Minibinder variants against a PhnB-like domain-containing protein

The target was a PhnB-like domain-containing protein from Sphingomonadales.

Target sequence: MARDLRPCLWFAGEALEAAEHYVSVIPDSRIDDILRAPDGGVILVSFTLAGKPVMALNGNPTPGFVDACSMVVSCEGQAELDHVWDGLLAGGATKACGWLADRYGVAWQVVPDNLAELMDPSDAAASGRVLMAVQQMIKLDIATMEAARRGD

Starting minibinder: SKYAKAFEDYSSEEVFELVLKRYPEGVREALIEMIATGLLRPDPDSWSNEELIELQMRRFKDRMLDVLEEELEKERQ

Predicted structure:
């Protein structure tokens, strides 16, 4: 048997609604299975986000979500980044540096897929400029980060 | 940092450039640490985005001043 590892998001009752929301926003995502109680209530949702397995569990009371555990979505280009940001942010709250808490309180980071290249500290002047630029952003702007890297 | 008052009127960018010019390897080591550890701290729920940005830029400046202090102490030994 293959080993399996996946995060499980603990909701009070919104597990299916949240999973459907995430798959509608994030590319390469789908609902895989829904486990229901005899009365038809949703217990557990198995789903795929950006090709990765995730679970969502309903259970009251829930302990809530914290920034110490966040979901990172690496986006290809500004159009995808904007789409994912706007979708996840709906009903939620922004934080700085590409962070947001969604309407369920789940912490997300919405980042460009070349973040590691942009932040590479082998060039201290370039990486310092990018870090300072990022620290002044709410939603990440890839062109601004690239310009900061170049020294424009 | 004990240099905070002396650089009170300097921007985070100005402090970064001044310390980088004199101590580029010390700055690079600090940037590696800041990137690797994540500089974000849990924010109070009541803070605005502007307050969070100001805090993050102040922390960046303070970390650069720590580099300055550390390097000057090395030179005294």
């Amino acid at each position: 048997m293959a080993r399996d590892l996946r995060p499980c998001l603990w909701f009070a009752g919104e597990a299916l609604e949240a999973a459907e929301h995430y798959v509608s926003v994030i590319p390469d995502s789908r609902i895989d299975d829904i486990l229901r109680a005899p009365d038809g209530g949703v217990i557990l949702v198995s789903f795929t986000l950006a090709g990765k397995p995730v679970m969502a569990l309903n259970g009251n009371p829930t302990p809530g979500f914290v920034d110490a555990c966040s979901m990172v979505v690496s986006c290809e280009g500004q159009a995808e980044l904007d789409h994912v940001w706007d979708g996840l942010l709906a009903g939620g709250a922004t934080k700085a540096c590409g962070w947001l808490a969604d309407r369920y309180g789940v912490a997300w980071q919405v980042v460009p897929d070349n973040l590691a290249e942009l932040m590479d500290p082998s060039d201290a002047a370039a990486s310092g400029r990018v870090l300072m630029a990022v620290q002044q952003m709410i939603k990440l702007d890839i062109a601004t980060m690239e310009a900061a890297r170049r020294g424009d | 940092s004990k240099y905070a008052k002396a650089f009170e009127d300097y921007s985070s960018e100005e402090v970064f450039e001044l310390v980088l010019k004199r101590y580029p390897e010390g700055v690079r080591e600090a940037l590696i640490e800041m990137i690797a550890t994540g500089l974000l701290r849990p924010d109070p729920d009541s803070w605005s985005n502007e307050e969070l940005i100001e805090l993050q830029m102040r922390r960046f400046k303070d970390r650069m001043l720590d580099v300055l202090e550390e390097e000057l102490e090395k030179e005294r030994q």

All structures and outcomes described here were predicted by computation, with each design judged at its binding interface, and none was measured.

The first mutant combined S12Q and M57K and showed a large predicted loss of affinity relative to the starting design, which remained the current lead. Binder S12, in helix 2, had only grazed target M132, whereas M57, in helix 4, had rested against target M132 and Q136. The mutant could not be placed reliably on the target. A charge beside the nonpolar M132 may have been costly, but the two replacements were not tested separately.

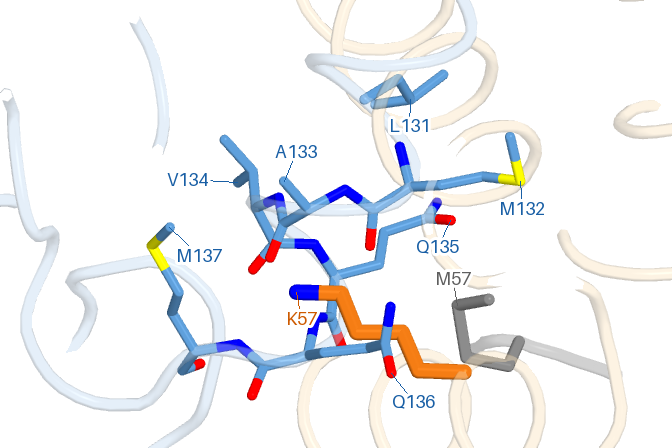
M57K laid onto the earlier design's pose, with the old side chain gray, the new one orange and target residues, including M132, Q135 and Q136, blue. Here and below, any dashes link polar atoms that lie close in one sampled model; the description keeps to bonds found in a majority of the models.

The L39A mutant was predicted to bind far more loosely than the current lead. Binder L39, in the loop between helices 3 and 4, had made only glancing contact with target L131 and Q135, and the alanine version gave no dependable complex. Such light contacts did not explain so large a loss.

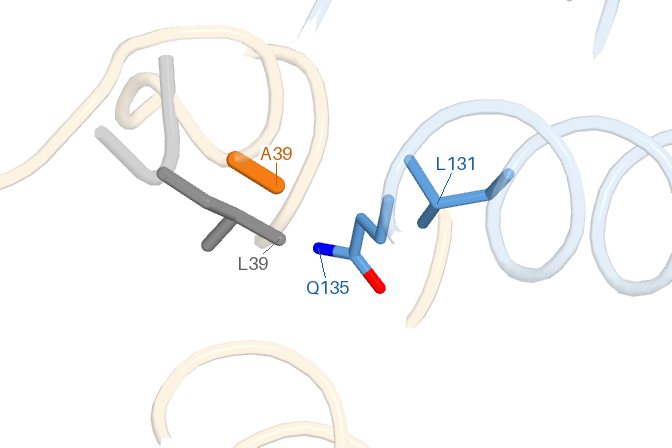
Binder L39A with target L131 and Q135.

Modelled with the target, the mutant carrying F16W and I53T appeared to be a weaker binder. Binder F16, in helix 2, had covered target A125, G128 and M132, and I53, in helix 4, had leaned on target Q136 and I138. The new binding geometry was uncertain, and either the larger ring or the smaller, more polar threonine could have disturbed the fit.

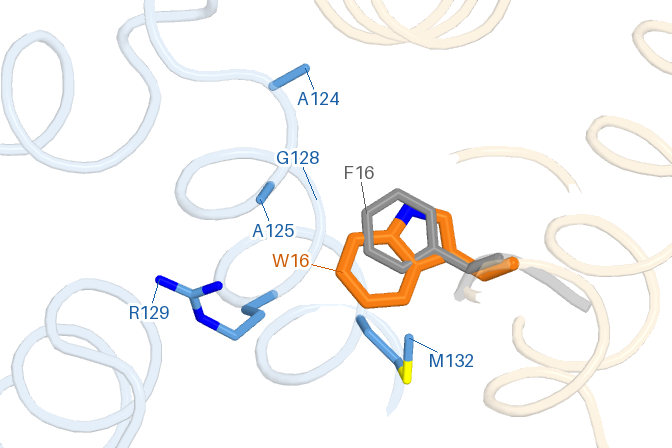
Binder F16W with target A124, A125, G128, R129 and M132.

After F16K, the predicted interface was far less stable than that of the current lead. No clear binding mode emerged. Target A125 and G128, with little or no side chain, offered a shallow patch of helix suited to a flat ring. Lysine probably covered it poorly, and may also have brought a positive charge close to target R129.

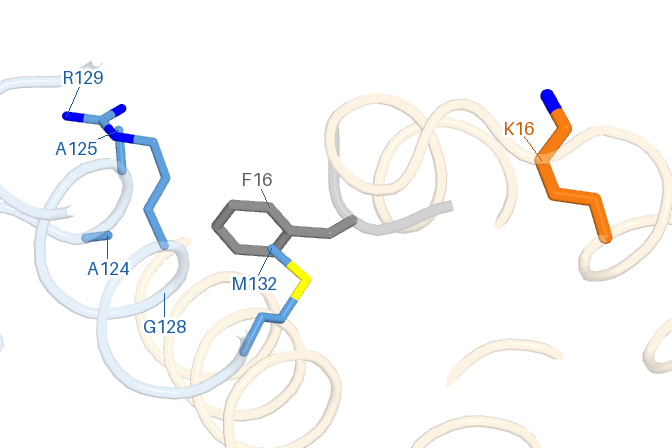
Binder F16K laid onto the earlier design's pose, with target A125, G128, R129 and M132.

With F16W alone, the computed interaction was weakened, showing that this replacement was harmful even without I53T. Again the complex could not be modelled with confidence. Tryptophan kept the aromatic character of binder position 16, so its extra bulk or different shape was the likelier problem against target A125, G128 and M132.

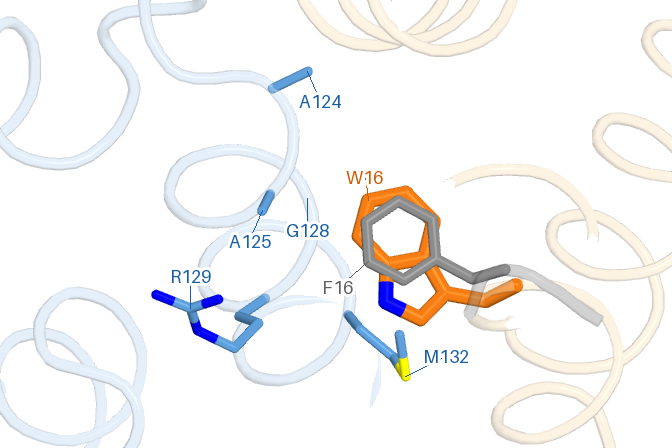
The single replacement F16W with target A125, G128 and M132.

D43A produced tighter predicted binding and was carried forward in the current lead. Binder D43, in the loop, had just brushed target K95, and the alanine made no lasting target contact. Elsewhere, binder R28 stopped packing against target P121, and binder L40 against target C97. These changes did not account for the gain, although they suggested that an acid near a lysine need not form a useful pair.

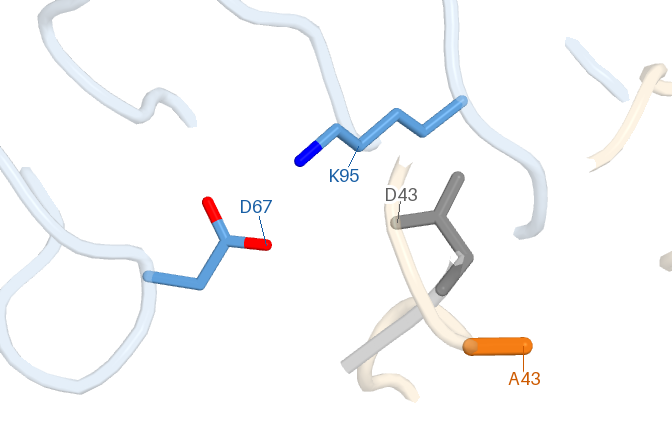
Binder D43A with target D67 and K95.

Compared with the current lead, the binder carrying R28L showed a steep drop in predicted affinity. Binder R28, in helix 3, had hydrogen-bonded to the backbone of target P121 and lain against target A124. The mutant's position on the target was unresolved. Leucine lacks both the reach and the side-chain hydrogen-bond donors of arginine, which plausibly mattered here.

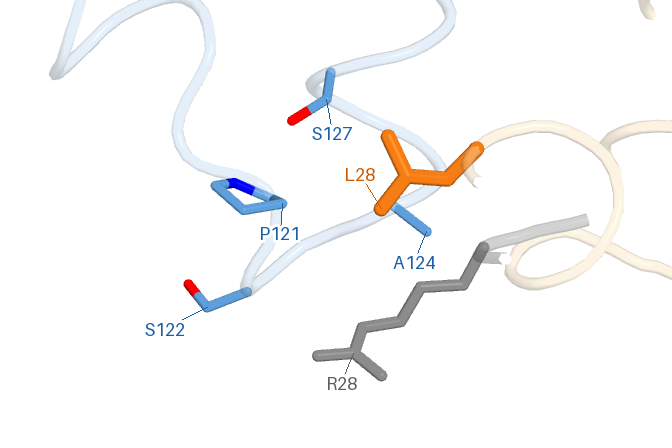
Binder R28L with target P121, S122, A124 and S127.

F60V was expected to give a much looser binder than the current lead. The ring of binder F60, in helix 4, had spanned target L131 and M132, while valine reached only M132. A new hydrogen bond from binder Q56 to target Q135 did not make up the difference. This hydrophobic patch seemed to need a side chain large enough to cover both residues.

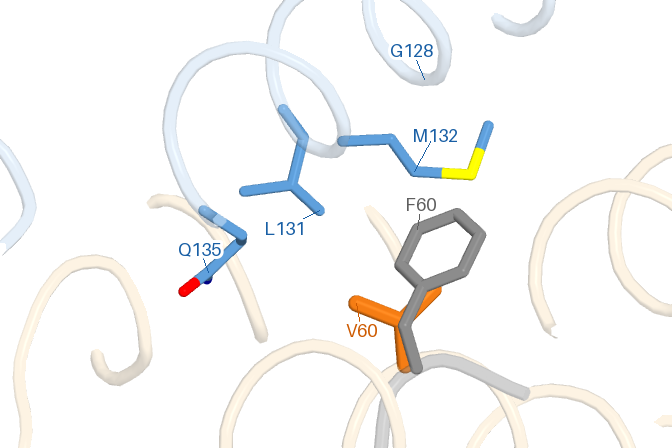
Binder F60V with target G128, L131, M132 and Q135.

The F16H mutant came out as a weaker binder in the modelled complex. Histidine kept the contacts with target A125, G128 and M132 and added a hydrogen bond to the backbone of target A124, which binder L20 now also touched. Burying a more polar ring may have cost more than that bond returned. Phenylalanine had thus outperformed a larger ring, a polar ring and a charged chain.

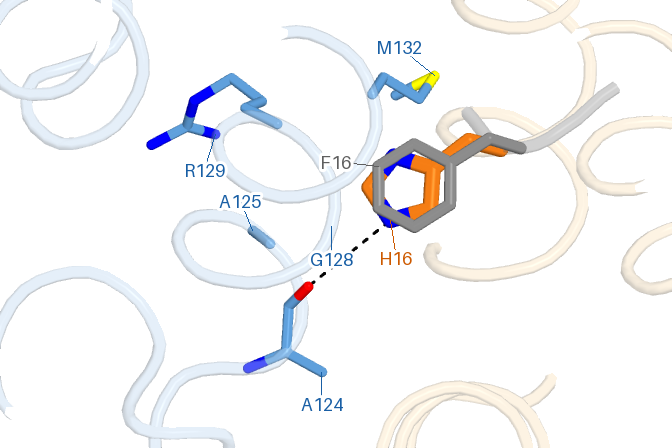
Binder F16H with target A124, A125, G128 and M132.

The interface after P24I was predicted to be much less stable. Binder P24, in helix 3, had no persistent contact with the target, and the mutant yielded no trustworthy complex, so contacts offered no explanation. Proline restricts the backbone, and it may have helped set helix 3 at the angle needed to meet the target.

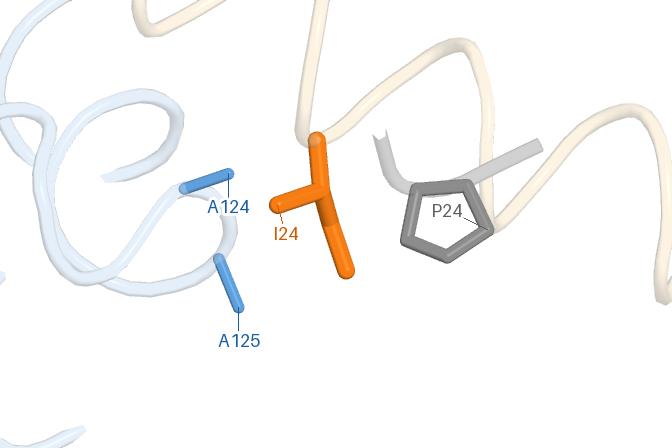
Binder P24I laid onto the earlier design's pose, with target A124 and A125.

In the R28Y mutant, the modelled interaction was greatly weakened. Tyrosine lay against target P121 but lost arginine's hydrogen bond to that residue's backbone, along with the contact with target A124. Binder L52 gained a contact with target A96, without rescuing the design. Together with R28L, this suggested that position 28 needed a long, flexible hydrogen-bond donor more than hydrophobic bulk.

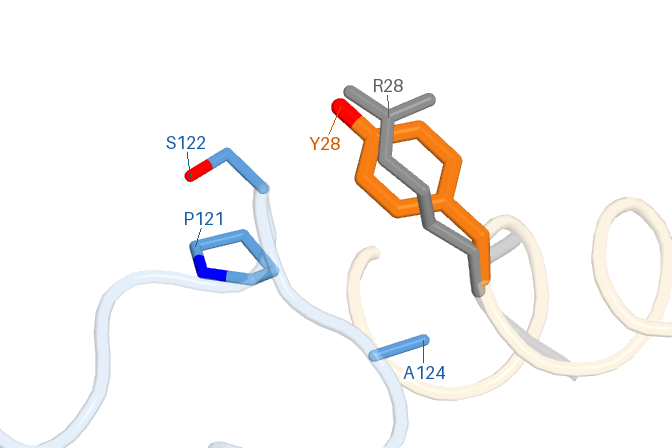
Binder R28Y with target P121, S122 and A124.

L20V gave tighter computed binding than the current lead and was kept alongside D43A. Binder L20, in helix 2, had contacted target A125, while valine met both A124 and A125. Binder R28, L31 and L52 also gained packing against target P121, S127 and A96, respectively. The shorter side chain may have let the binder settle closer to the two small alanines.

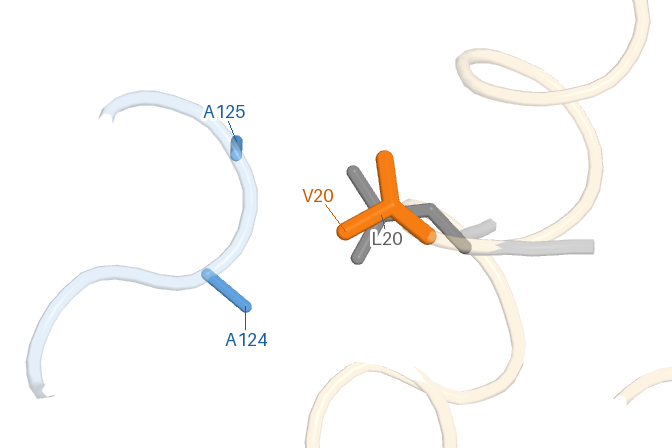
Binder L20V with target A124 and A125.

The binder carrying L39A and L52F showed a large gain in predicted affinity and became the current lead. In the binder's loop, L39 had only skimmed target C97, W99, M119 and V134, whereas A39 sat against target L131 and hydrogen-bonded through its backbone to target Q135. In helix 4, F52 made less contact with target A96 than L52 had. Binder P42 now reached target D67, and binder A43 lay against target K95 with a hydrogen bond between their backbones. In exchange, binder I35 eased away from target M119, and binder Q56 lost its bond to the backbone of target Q135.

The loop appeared to have reseated, bringing its backbone within bonding distance of the target. Since L39A alone had been very damaging in the starting design, its effect probably depended on L52F, the earlier replacements, or both. Neither member of the pair could be given the credit alone.

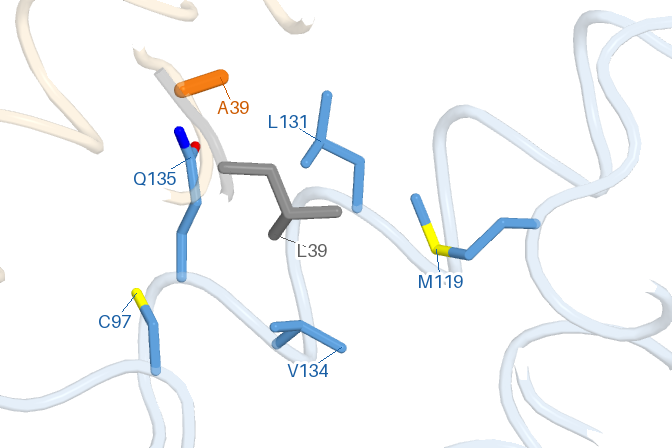
Binder L39A with target C97, M119, L131, V134 and Q135.

The mutant with A39H and M57H was predicted to be a far looser binder than the current lead. Binder H39 kept the backbone bond to target Q135 but lost the packing against L131, and H57 hydrogen-bonded to target Q136 but left M132. Binder M34 and L40 gained contacts with target L131 and V134, respectively, while binder N49 lost its bond to the backbone of target A96. Poorer nonpolar packing or a crowded loop could have been responsible, but neither histidine was tested alone.

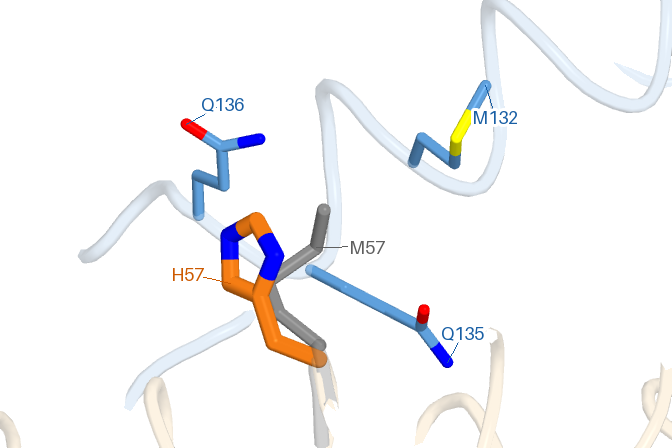
Binder M57H with target M132, Q135 and Q136.

In its modelled complex, the mutant combining I35Q and R41E seemed a much weaker binder. Binder I35, in helix 3, had lightly touched target M119 and L131. Glutamine pressed against M119 and hydrogen-bonded to its backbone and to target S127. Binder position 41, in the loop, stayed at the fringe of target C97 and W99, with glutamate also grazing A96. Binder Q56 regained its bond to the backbone of target Q135, but binder N49 lost its bond to the backbone of target T94 and its packing against A96. The cost may have come from burying an amide or from reversing a loop charge.

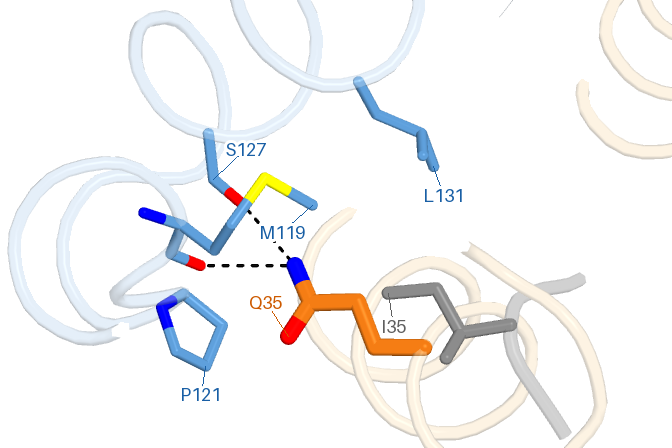
Binder I35Q with target M119, P121, S127 and L131.

L40A left the predicted interface less stable than that of the current lead. This binder loop position kept its backbone hydrogen bond to target W99, but alanine contacted target C97 where leucine had reached L131. Binder I35 regained packing against target M119, and binder N49 lost its bond to the backbone of target A96. Leucine's reach to the hydrophobic L131 probably contributed beyond the backbone bond.

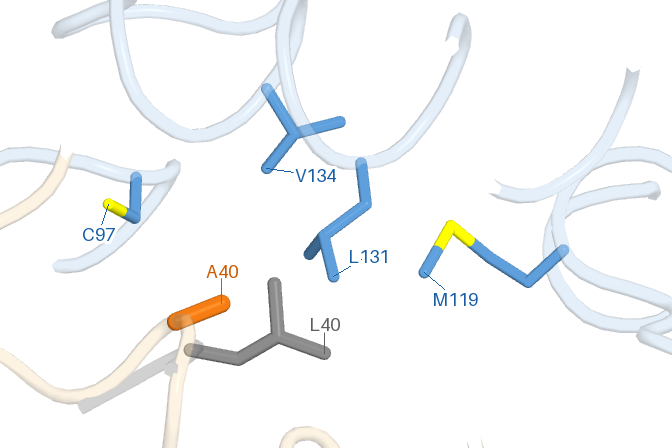
Binder L40A with target C97, M119, L131 and V134.

In the M57T mutant, the computed interaction was roughly preserved, and the current lead stayed in place. Threonine traded methionine's packing against target M132 and Q136 for a hydrogen bond to Q136. Binder E13 lost its own bond to Q136, and binder N49 its bond to the backbone of target A96. Position 57 evidently tolerated a small polar residue, so lost methionine packing alone was unlikely to explain the losses in the pairs containing M57K and M57H.

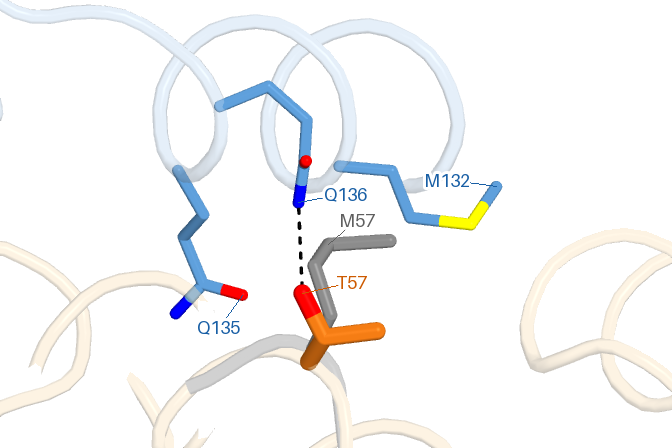
Binder M57T with target M132, Q135 and Q136.

A6E produced predicted binding about equivalent to that of the current lead and was not retained. Neither alanine nor glutamate at this position in binder helix 1 made sustained contact with the target, consistent with a site outside the interface.

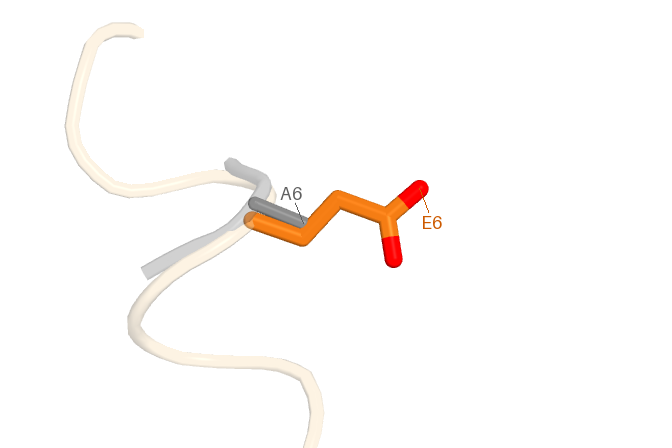
Binder A6E, with no target residue close enough to be drawn.

The best design overall carried L20V, L39A, D43A and L52F. Its interface was modelled with confidence, and its predicted binding was far better than that of the starting design.

Final sequence: SKYAKAFEDYSSEEVFELVVKRYPEGVREALIEMIATGALRPAPDSWSNEEFIELQMRRFKDRMLDVLEEELEKERQ

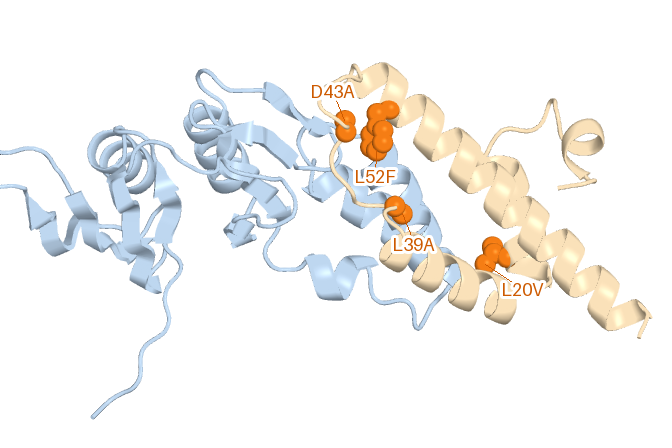
The whole final complex, with the target pale blue, the binder pale orange and the side chains that differ from the start as orange spheres.

The predictions favored a binder that covered the target's helical surface from A124 to M132 with nonpolar side chains of matching size. That meant phenylalanine at binder position 16 over target A125, G128 and M132, a compact valine at 20 against target A124 and A125, and phenylalanine at 60 across target L131 and M132. They also favored keeping binder R28 beside target P121, and binder P24 despite its lack of steady contact.

In the binder's loop, the preferred arrangement set A39 and L40 against target L131, with the backbones of A39, L40 and A43 bonded to target Q135, W99 and K95, respectively. Alanine at 39 was favored only in the company of V20, A43 and F52. Polar contacts completed the best model, although their binder residues were never varied: E13 bonded to target Q136, D45 formed a salt bridge with target K95, and N49 bonded to target T94 and A96. Binder position 6 accepted glutamate, and position 57 accepted threonine.

The predictions argued against lysine, histidine or tryptophan at binder position 16, isoleucine at 24, leucine or tyrosine at 28, and shrinking L40 or F60. The pairs S12Q with M57K, A39H with M57H, and I35Q with R41E were also strongly disfavored. An added side-chain hydrogen bond was a poor guide on this target, since none of the mutants that gained one by making a nonpolar position polar improved predicted binding.